Editing a nanobody against an archaeal nucleotidyltransferase domain

The surface this binder covers is built from helices, strands and the loops that join them. It mixes hydrophobic side chains, which favor close packing, with polar groups that can form hydrogen bonds. It belongs to a polymerase beta nucleotidyltransferase domain-containing protein from a Nitrososphaeria archaeon, and the binder is a nanobody (VHH). All structures and outcomes here come from computation, not from measurement.

Target sequence: MIEESRRKTKILSVHEKREIIKLLKEAFNNIDEVSLAIIHGGFIECRVFRDIDIALYLSCVPLREDVLEEVREALEKKLDIAIDIQILNYAPPRFIVKALKNGLIIVEKVPGFRGILFIHALEELNRLKRPRNIKLI

Starting nanobody: QVQLVETGGGLVQPGGSLRLSCTASGFTISNYLMTWYRQAPGKQRELVAVISSDGSSANYTDSVRGRFTISRDNTKNMVYLQMNSLKPEDTAVYYCNVLGRNSWGQGTQVTVSS

This is the structural model for those sequences.
């Protein structure tokens, strides 16, 4: 649950943001089901922000999101900042490309994962932009 | 219980070919991006290939592009790696996996030597 104060506009020092990043990195690295974690959005890109956006790629088979709710709630309580989680496993290619391009990767448990996922998402994005009937020429 | 079992490795001469197979059990592969990785002695495990869930798109590390082909048969719950024009530097244990999963099978040894 997100309290209204957690969505208030925030301005934090570089040091404060660095400490939050360390906490997030530790928290998500300790979740066995998380193989990639990316901080993105306003927290990384802007001086003024309202929440922390975290994109996750899950390693569990079959996919389960339920393990994340307790972690999200504990982090929100500790930081008093809203945490918005997006699941890359289901995300559109445009979102994946943007998150990897502009975000800060804080967890990467599989060698070369960022490159693999980026190139694959970029190819999928290019496929969606091209009309399929042009391939017939 | 989720399992991925790699087979088809062996000893080949340079320029030879091998076809690796990966049999999945305990889940269906049809909704997952599937990969082949390899690990040479004393080196980190590296990506070789990735294939989309429906098999329509694949990508390869530069050192194998044009020589290796990843494919899948979702009805048989299997993934394949056709390896042509093999070189000594392809010598490694090859692993099949779901993209992003950090639990590995035994792999299958490929040895390329004259």

Residues are numbered sequentially along each chain, not by an antibody numbering scheme. At the start, the binder's F27, Y32 and V98 gather around V61 in a target loop, while its L33, L47, V50 and L99 cover the target's helical residues F113, I116 and H120. Binder Y37 touches target V110, binder N59 hydrogen bonds to target E123, and the backbone of binder G100 bonds to target S35. Each round makes one edit to the baseline, the best design so far.

Round 1 tests N31I in CDR1, where the asparagine has no steady contact with the target. The edit is predicted to weaken binding. The variant has no reliably modelled position on the target, so contacts cannot explain the loss. In this setting, the added hydrophobic side chain may simply lack a partner.

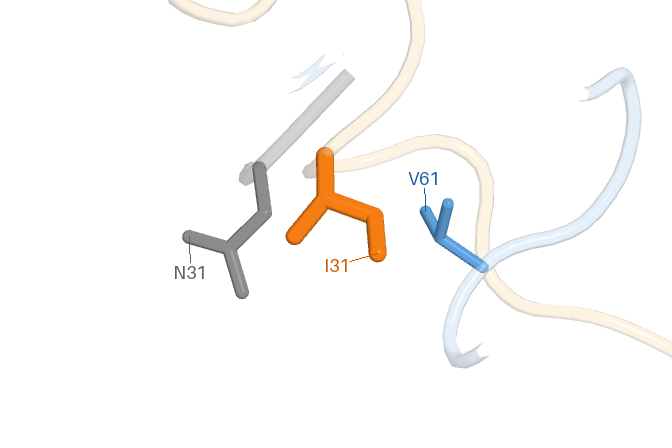
N31I is shown near target V61, with the old side chain in gray, the new one in orange and target residues in blue. Throughout, dashed lines are the polar contacts of just the one model drawn; the text counts only contacts that most of the models share.

Round 2 makes Y32F, removing the hydroxyl from a CDR1 tyrosine that lies against target V61. Computed binding goes down, and the placement of the nanobody becomes uncertain. Phenylalanine keeps the ring, so the polar hydroxyl may matter, although the baseline shows no hydrogen bond from it.

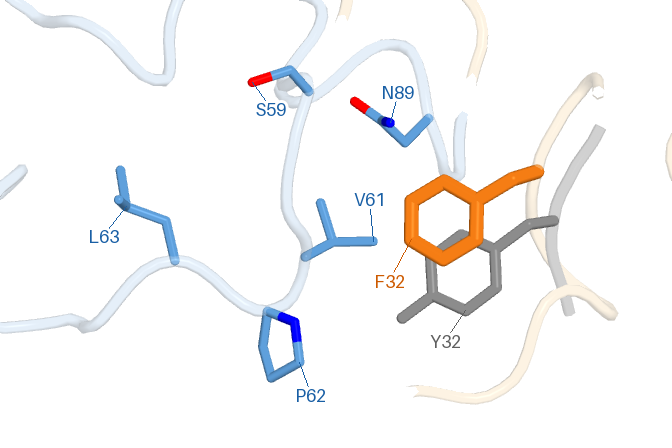
Y32F is shown with target S59, V61, P62, L63 and N89.

In round 3, F27G removes another CDR1 side chain that rests on target V61. This variant is expected to be a weaker binder, and no dependable complex emerges. Glycine offers no hydrophobic surface and makes a backbone more flexible, so the edit probably costs both packing and support for the loop.

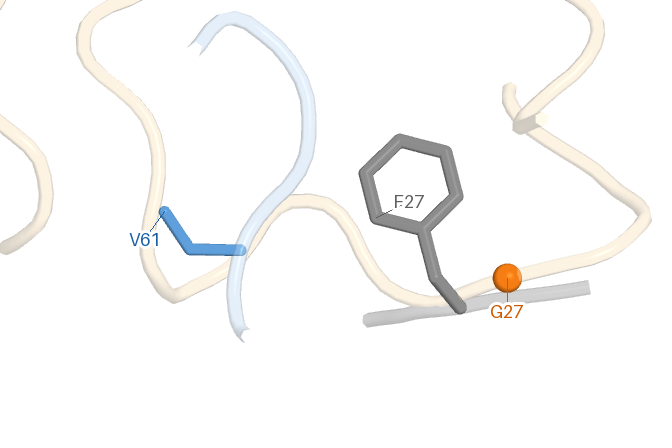
F27G is shown beside target V61.

Round 4 turns to CDR3 with L99G. The leucine sits against target F113 and I116. Its removal is predicted to strengthen binding. The nanobody shifts on the target, and the backbone of G99 hydrogen bonds to target S35. Binder Y32 now packs against target S59 and C60 and bonds to the backbone of V61. In exchange, binder F27 and V98 leave target V61, and binder N59 stops packing on target E123. The leucine, despite its hydrophobic contacts, may have held CDR3 away from a better fit. L99G enters the baseline.

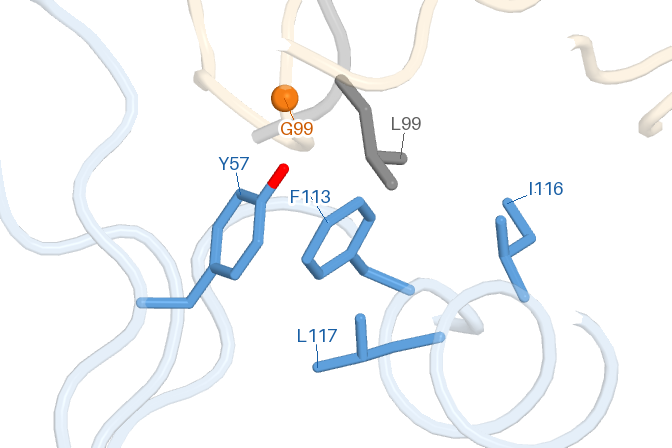
L99G is shown with target Y57, F113, I116 and L117.

Round 5 tries G100L at the next position, where the glycine only grazes target S35, K109, V110 and F113. The edit is computed to be strongly unfavorable, and the variant finds no convincing position. Light contact need not mean spare room: the loop may pass too close to the target for a side chain, or need a backbone shape that glycine adopts most easily.

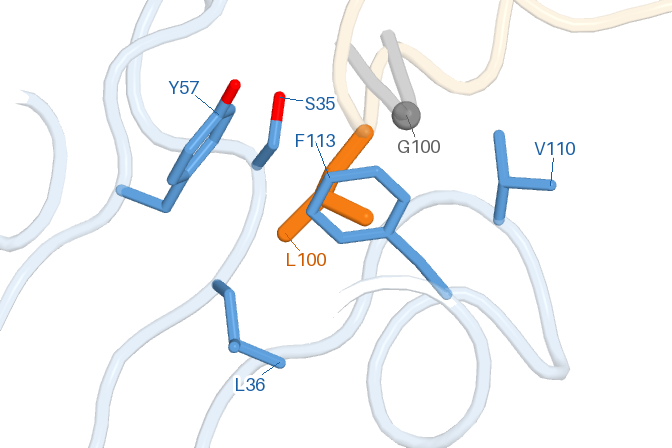
G100L, laid onto the baseline pose, is shown with target S35, L36, Y57, V110 and F113.

Round 6 is V50I, which adds a carbon to a CDR2 valine touching target I116. It is predicted to impair binding. The isoleucine still meets I116, binder Y37 joins it there, and binder Y32 bonds to the backbone of target S59, but binder L33 loses its packing on target F113. The extra bulk perhaps nudges the nanobody off that hydrophobic spot.

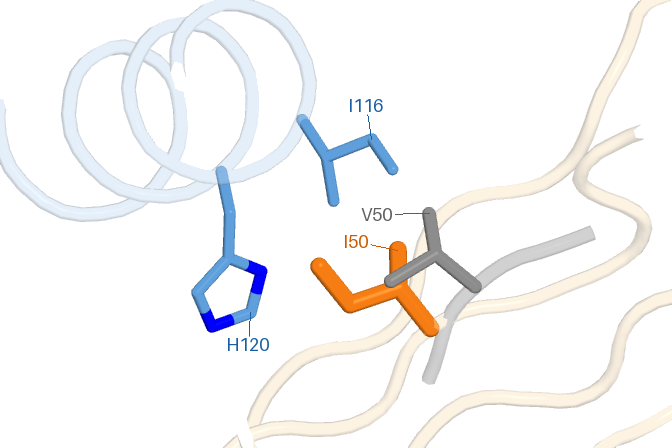
V50I is shown with target I116 and H120.

In round 7, S57Y replaces a CDR2 serine that hydrogen bonds to target E123. Computed binding goes up. The tyrosine gives up that bond and lies against target H120 and E123, while binder F27 and R101 gain contact with target C60. A broad ring covering the helix seems to be worth more than a small polar link, which must compete with water. S57Y is carried forward.

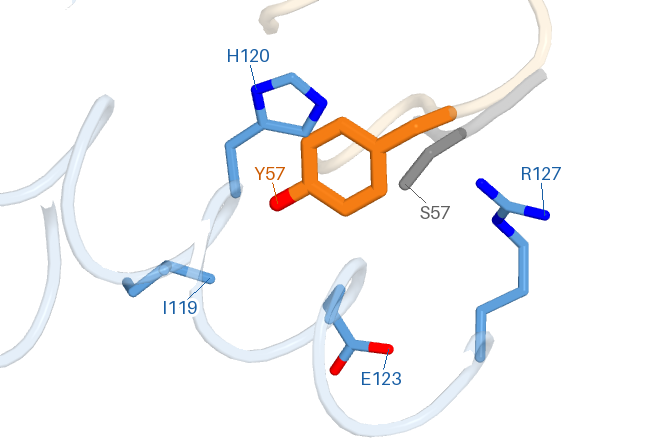
S57Y is shown with target I119, H120, E123 and R127.

Round 8 makes S52K, also in CDR2, where the serine nestles against target H120. The variant is expected to be a much weaker binder, and its position on the target is unresolved. Acidic target residues lie nearby and might attract a lysine, but a long, charged side chain probably cannot fit where the serine meets the histidine.

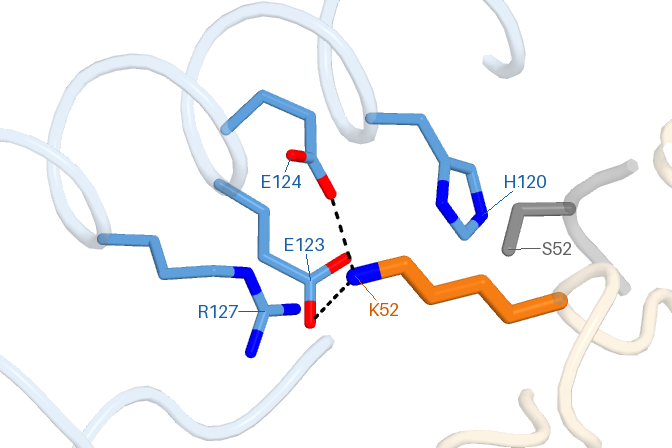
S52K is shown with target H120, E123, E124 and R127.

Round 9 applies G100L to the updated baseline, in which the glycine's backbone hydrogen bonds to target S35. The edit is predicted to weaken binding sharply, again leaving no trustworthy complex. Leucine has the same backbone bonding groups as glycine, so the likely problem is keeping them close to S35 with a side chain attached.

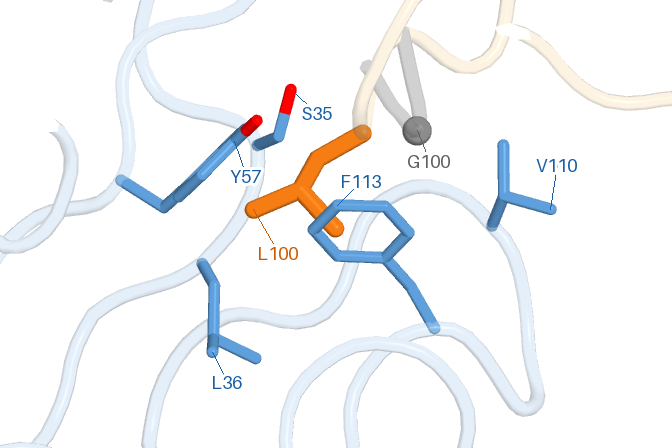
G100L, superimposed on the baseline pose, is shown with target S35, L36, Y57, V110 and F113.

Round 10 tests R101H in CDR3. The arginine hydrogen bonds to target S59 and lies along S59 and C60. Computed binding falls steeply, and the nanobody cannot be placed with confidence. Histidine is shorter, less flexible and usually uncharged, so it probably cannot reproduce the arginine's combination of reach, packing and hydrogen bonding.

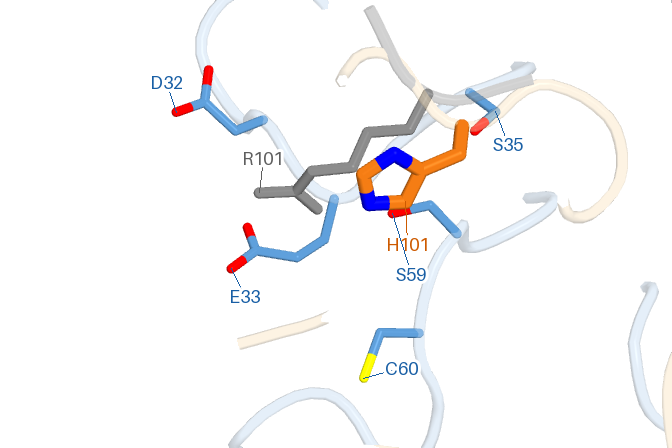
R101H is shown with target D32, E33, S35, S59 and C60.

Round 11 makes Y32S. By now this tyrosine packs against target S59 and C60 and hydrogen bonds to the backbone of C60 and V61. The edit is predicted to improve binding greatly. The serine bonds to the backbone of target S59, and binder N31 comes to rest on target V61, while binder V2 and R101 lose their packing on target C60. A short side chain apparently lets CDR1 settle closer while still offering a hydroxyl, which the phenylalanine of round 2 lacks. Y32S joins the baseline.

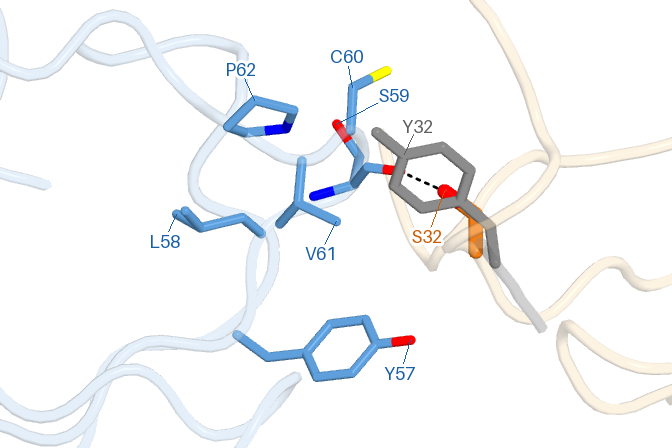
Y32S is shown with target Y57, L58, S59, C60, V61 and P62.

In round 12, G100V puts a compact, branched side chain on the residue whose backbone bonds to target S35. This is computed to be highly unfavorable, with no reliable binding arrangement. Valine is smaller than leucine but crowds its own backbone, which fits the idea that this position needs glycine's size or flexibility.

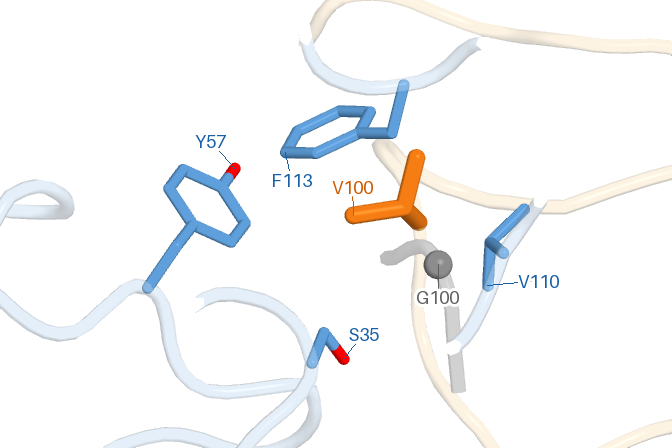
G100V is shown with target S35, Y57, V110 and F113.

Round 13 tries G100K, giving the same glycine next to target S35 a flexible, charged side chain. A far weaker binder is expected, and the complex is again poorly defined. Since hydrophobic and charged replacements fare alike, the difficulty probably lies in losing glycine itself.

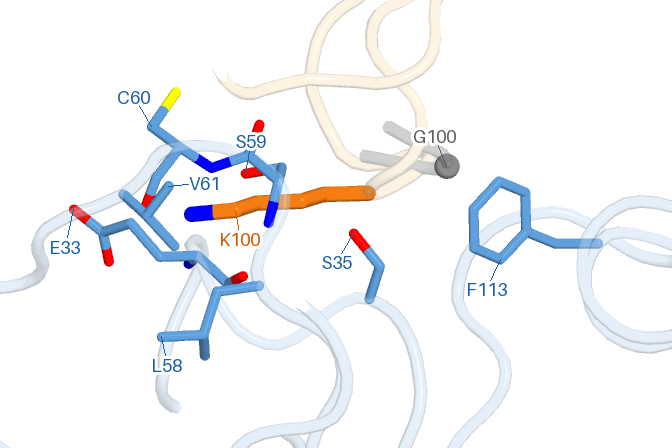
G100K, laid onto the baseline pose, is shown with target E33, S35, S59, C60 and F113 among its neighbors.

Round 14 makes V98Q in CDR3, where the valine just brushes target S59. Computed binding is essentially unchanged. The glutamine makes only light contact with S59 and C60. Binder N31 gains a hydrogen bond to the backbone of target V61, but binder F27 leaves target C60 and binder R101 loses its bond to target S59. These changes may roughly cancel, and the baseline keeps valine.

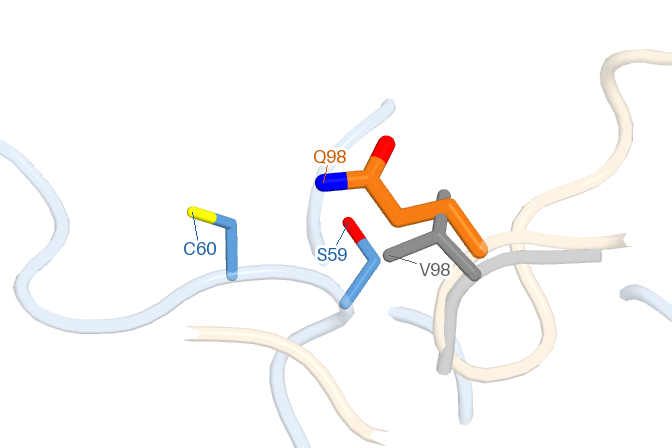
V98Q is shown with target S59 and C60.

Round 15 tests G99Q, replacing the other CDR3 glycine whose backbone bonds to target S35. The edit is predicted to impair binding severely, and the variant has no settled position. Glycine now outperforms both leucine and glutamine here, suggesting that bulk of either chemistry keeps the loop from approaching the target's strand.

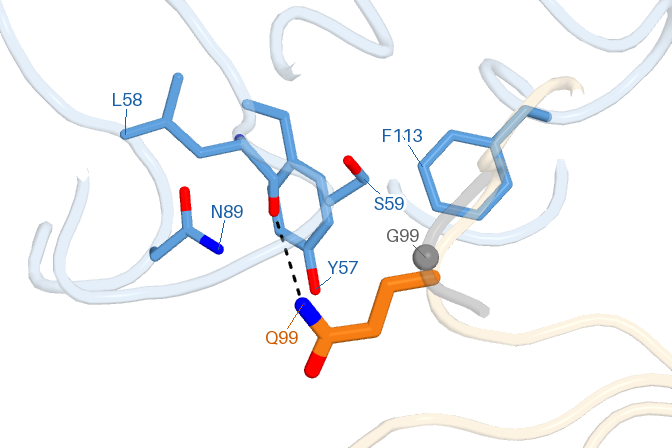
G99Q is shown with target Y57, L58, S59, N89 and F113.

In round 16, L33I changes the branching of a CDR1 leucine that contacts target F113. Predicted binding stays about level. The isoleucine loses that contact, but its backbone hydrogen bonds to target Y57, and binder S52 packs against target H120. This looks like an even trade, and the edit is not kept.

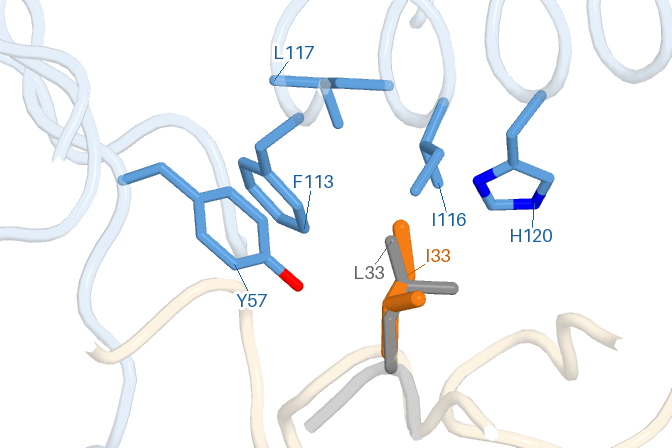
L33I is shown with target Y57, F113, I116, L117 and H120.

Round 17 offers L33M, an unbranched replacement for the same leucine on target F113. The edit is computed to be roughly neutral. Methionine touches both F113 and H120, and binder N31 bonds to the backbone of target V61, without a clear overall gain. The site seems to accept hydrophobic side chains of similar size in several shapes. Leucine stays.

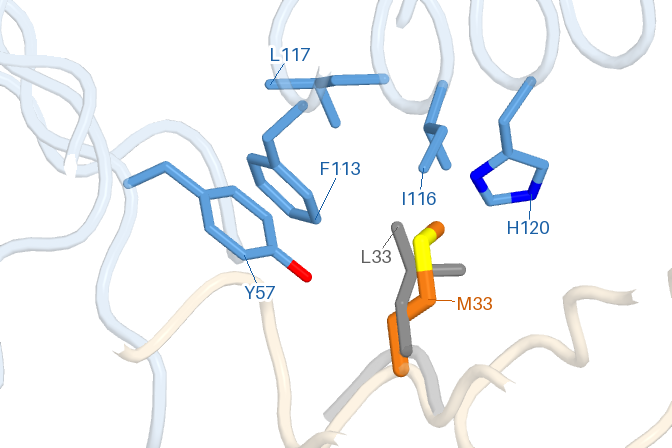
L33M is shown with target Y57, F113, I116, L117 and H120.

Round 18 applies N31I to a baseline in which the asparagine rests on target V61. The variant is expected to be a stronger binder. The isoleucine packs against target C60, V61 and Y90, and its backbone hydrogen bonds to target N89. Binder S32 also gains packing on target Y57 and S59, and binder L33 reaches target L117. The same edit is predicted to weaken binding in round 1, when position 31 has no steady partner. The intervening edits have probably brought it within reach of a hydrophobic patch, so an edit's value depends on its setting. N31I is kept.

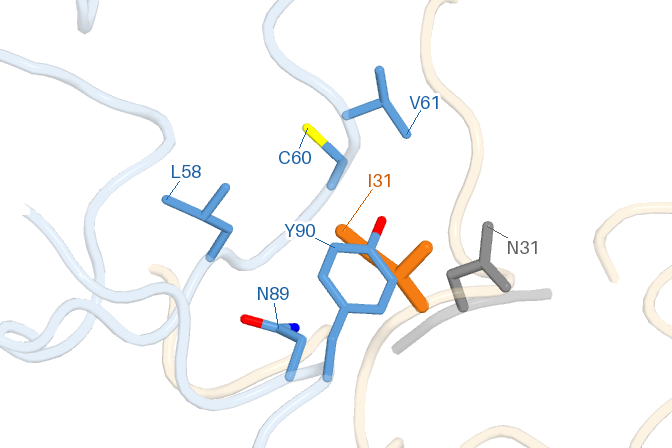
N31I is shown with target L58, C60, V61, N89 and Y90.

The best design overall carries L99G, S57Y, Y32S and N31I. It is predicted to bind far more strongly than the starting nanobody, and its interface is modelled with confidence.

Final nanobody: QVQLVETGGGLVQPGGSLRLSCTASGFTISISLMTWYRQAPGKQRELVAVISSDGSYANYTDSVRGRFTISRDNTKNMVYLQMNSLKPEDTAVYYCNVGGRNSWGQGTQVTVSS

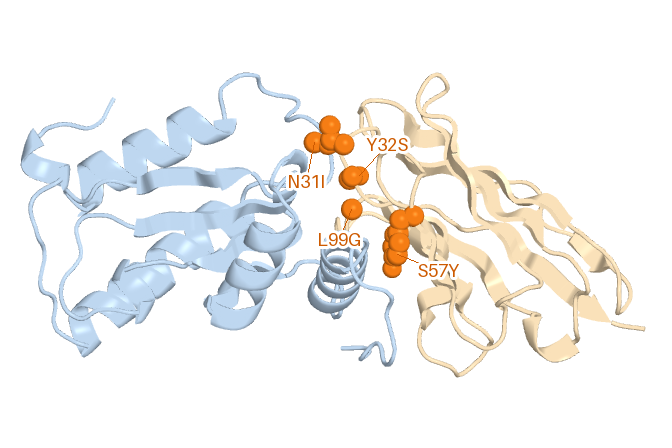
The whole final complex is shown with the target in pale blue, the binder in pale orange and the side chains that differ from the start as orange spheres.

Against this target, the predictions favor a close fit between the binder's loops and the region around target S35 and S59, with hydrophobic packing on either side. In CDR1, they favor F27 on target C60, isoleucine at 31 against target C60, V61 and Y90, and a small hydroxyl-bearing residue at 32 to meet the backbone of target S59. In CDR3, they favor glycine at both 99 and 100 beside target S35, and arginine at 101 reaching target D32 and S59. Position 98 accepts valine or glutamine.

On the helical side, the predictions favor a medium-sized hydrophobic residue at binder position 33, near target F113, L117 and H120, and valine at 50, which shares target I116 with binder L47. Serine suits position 52 against target H120, and tyrosine suits 57 across target H120 and E123. Binder N102 and W104 also touch target K109 and V110, though their contribution is untested. The predictions argue against bulk at 99 or 100, a larger residue at 50, lysine at 52, histidine at 101, and the loss of the ring at 27 or the hydroxyl at 32. Added hydrophobic surface is favored only where the binder sits in a position to bury it.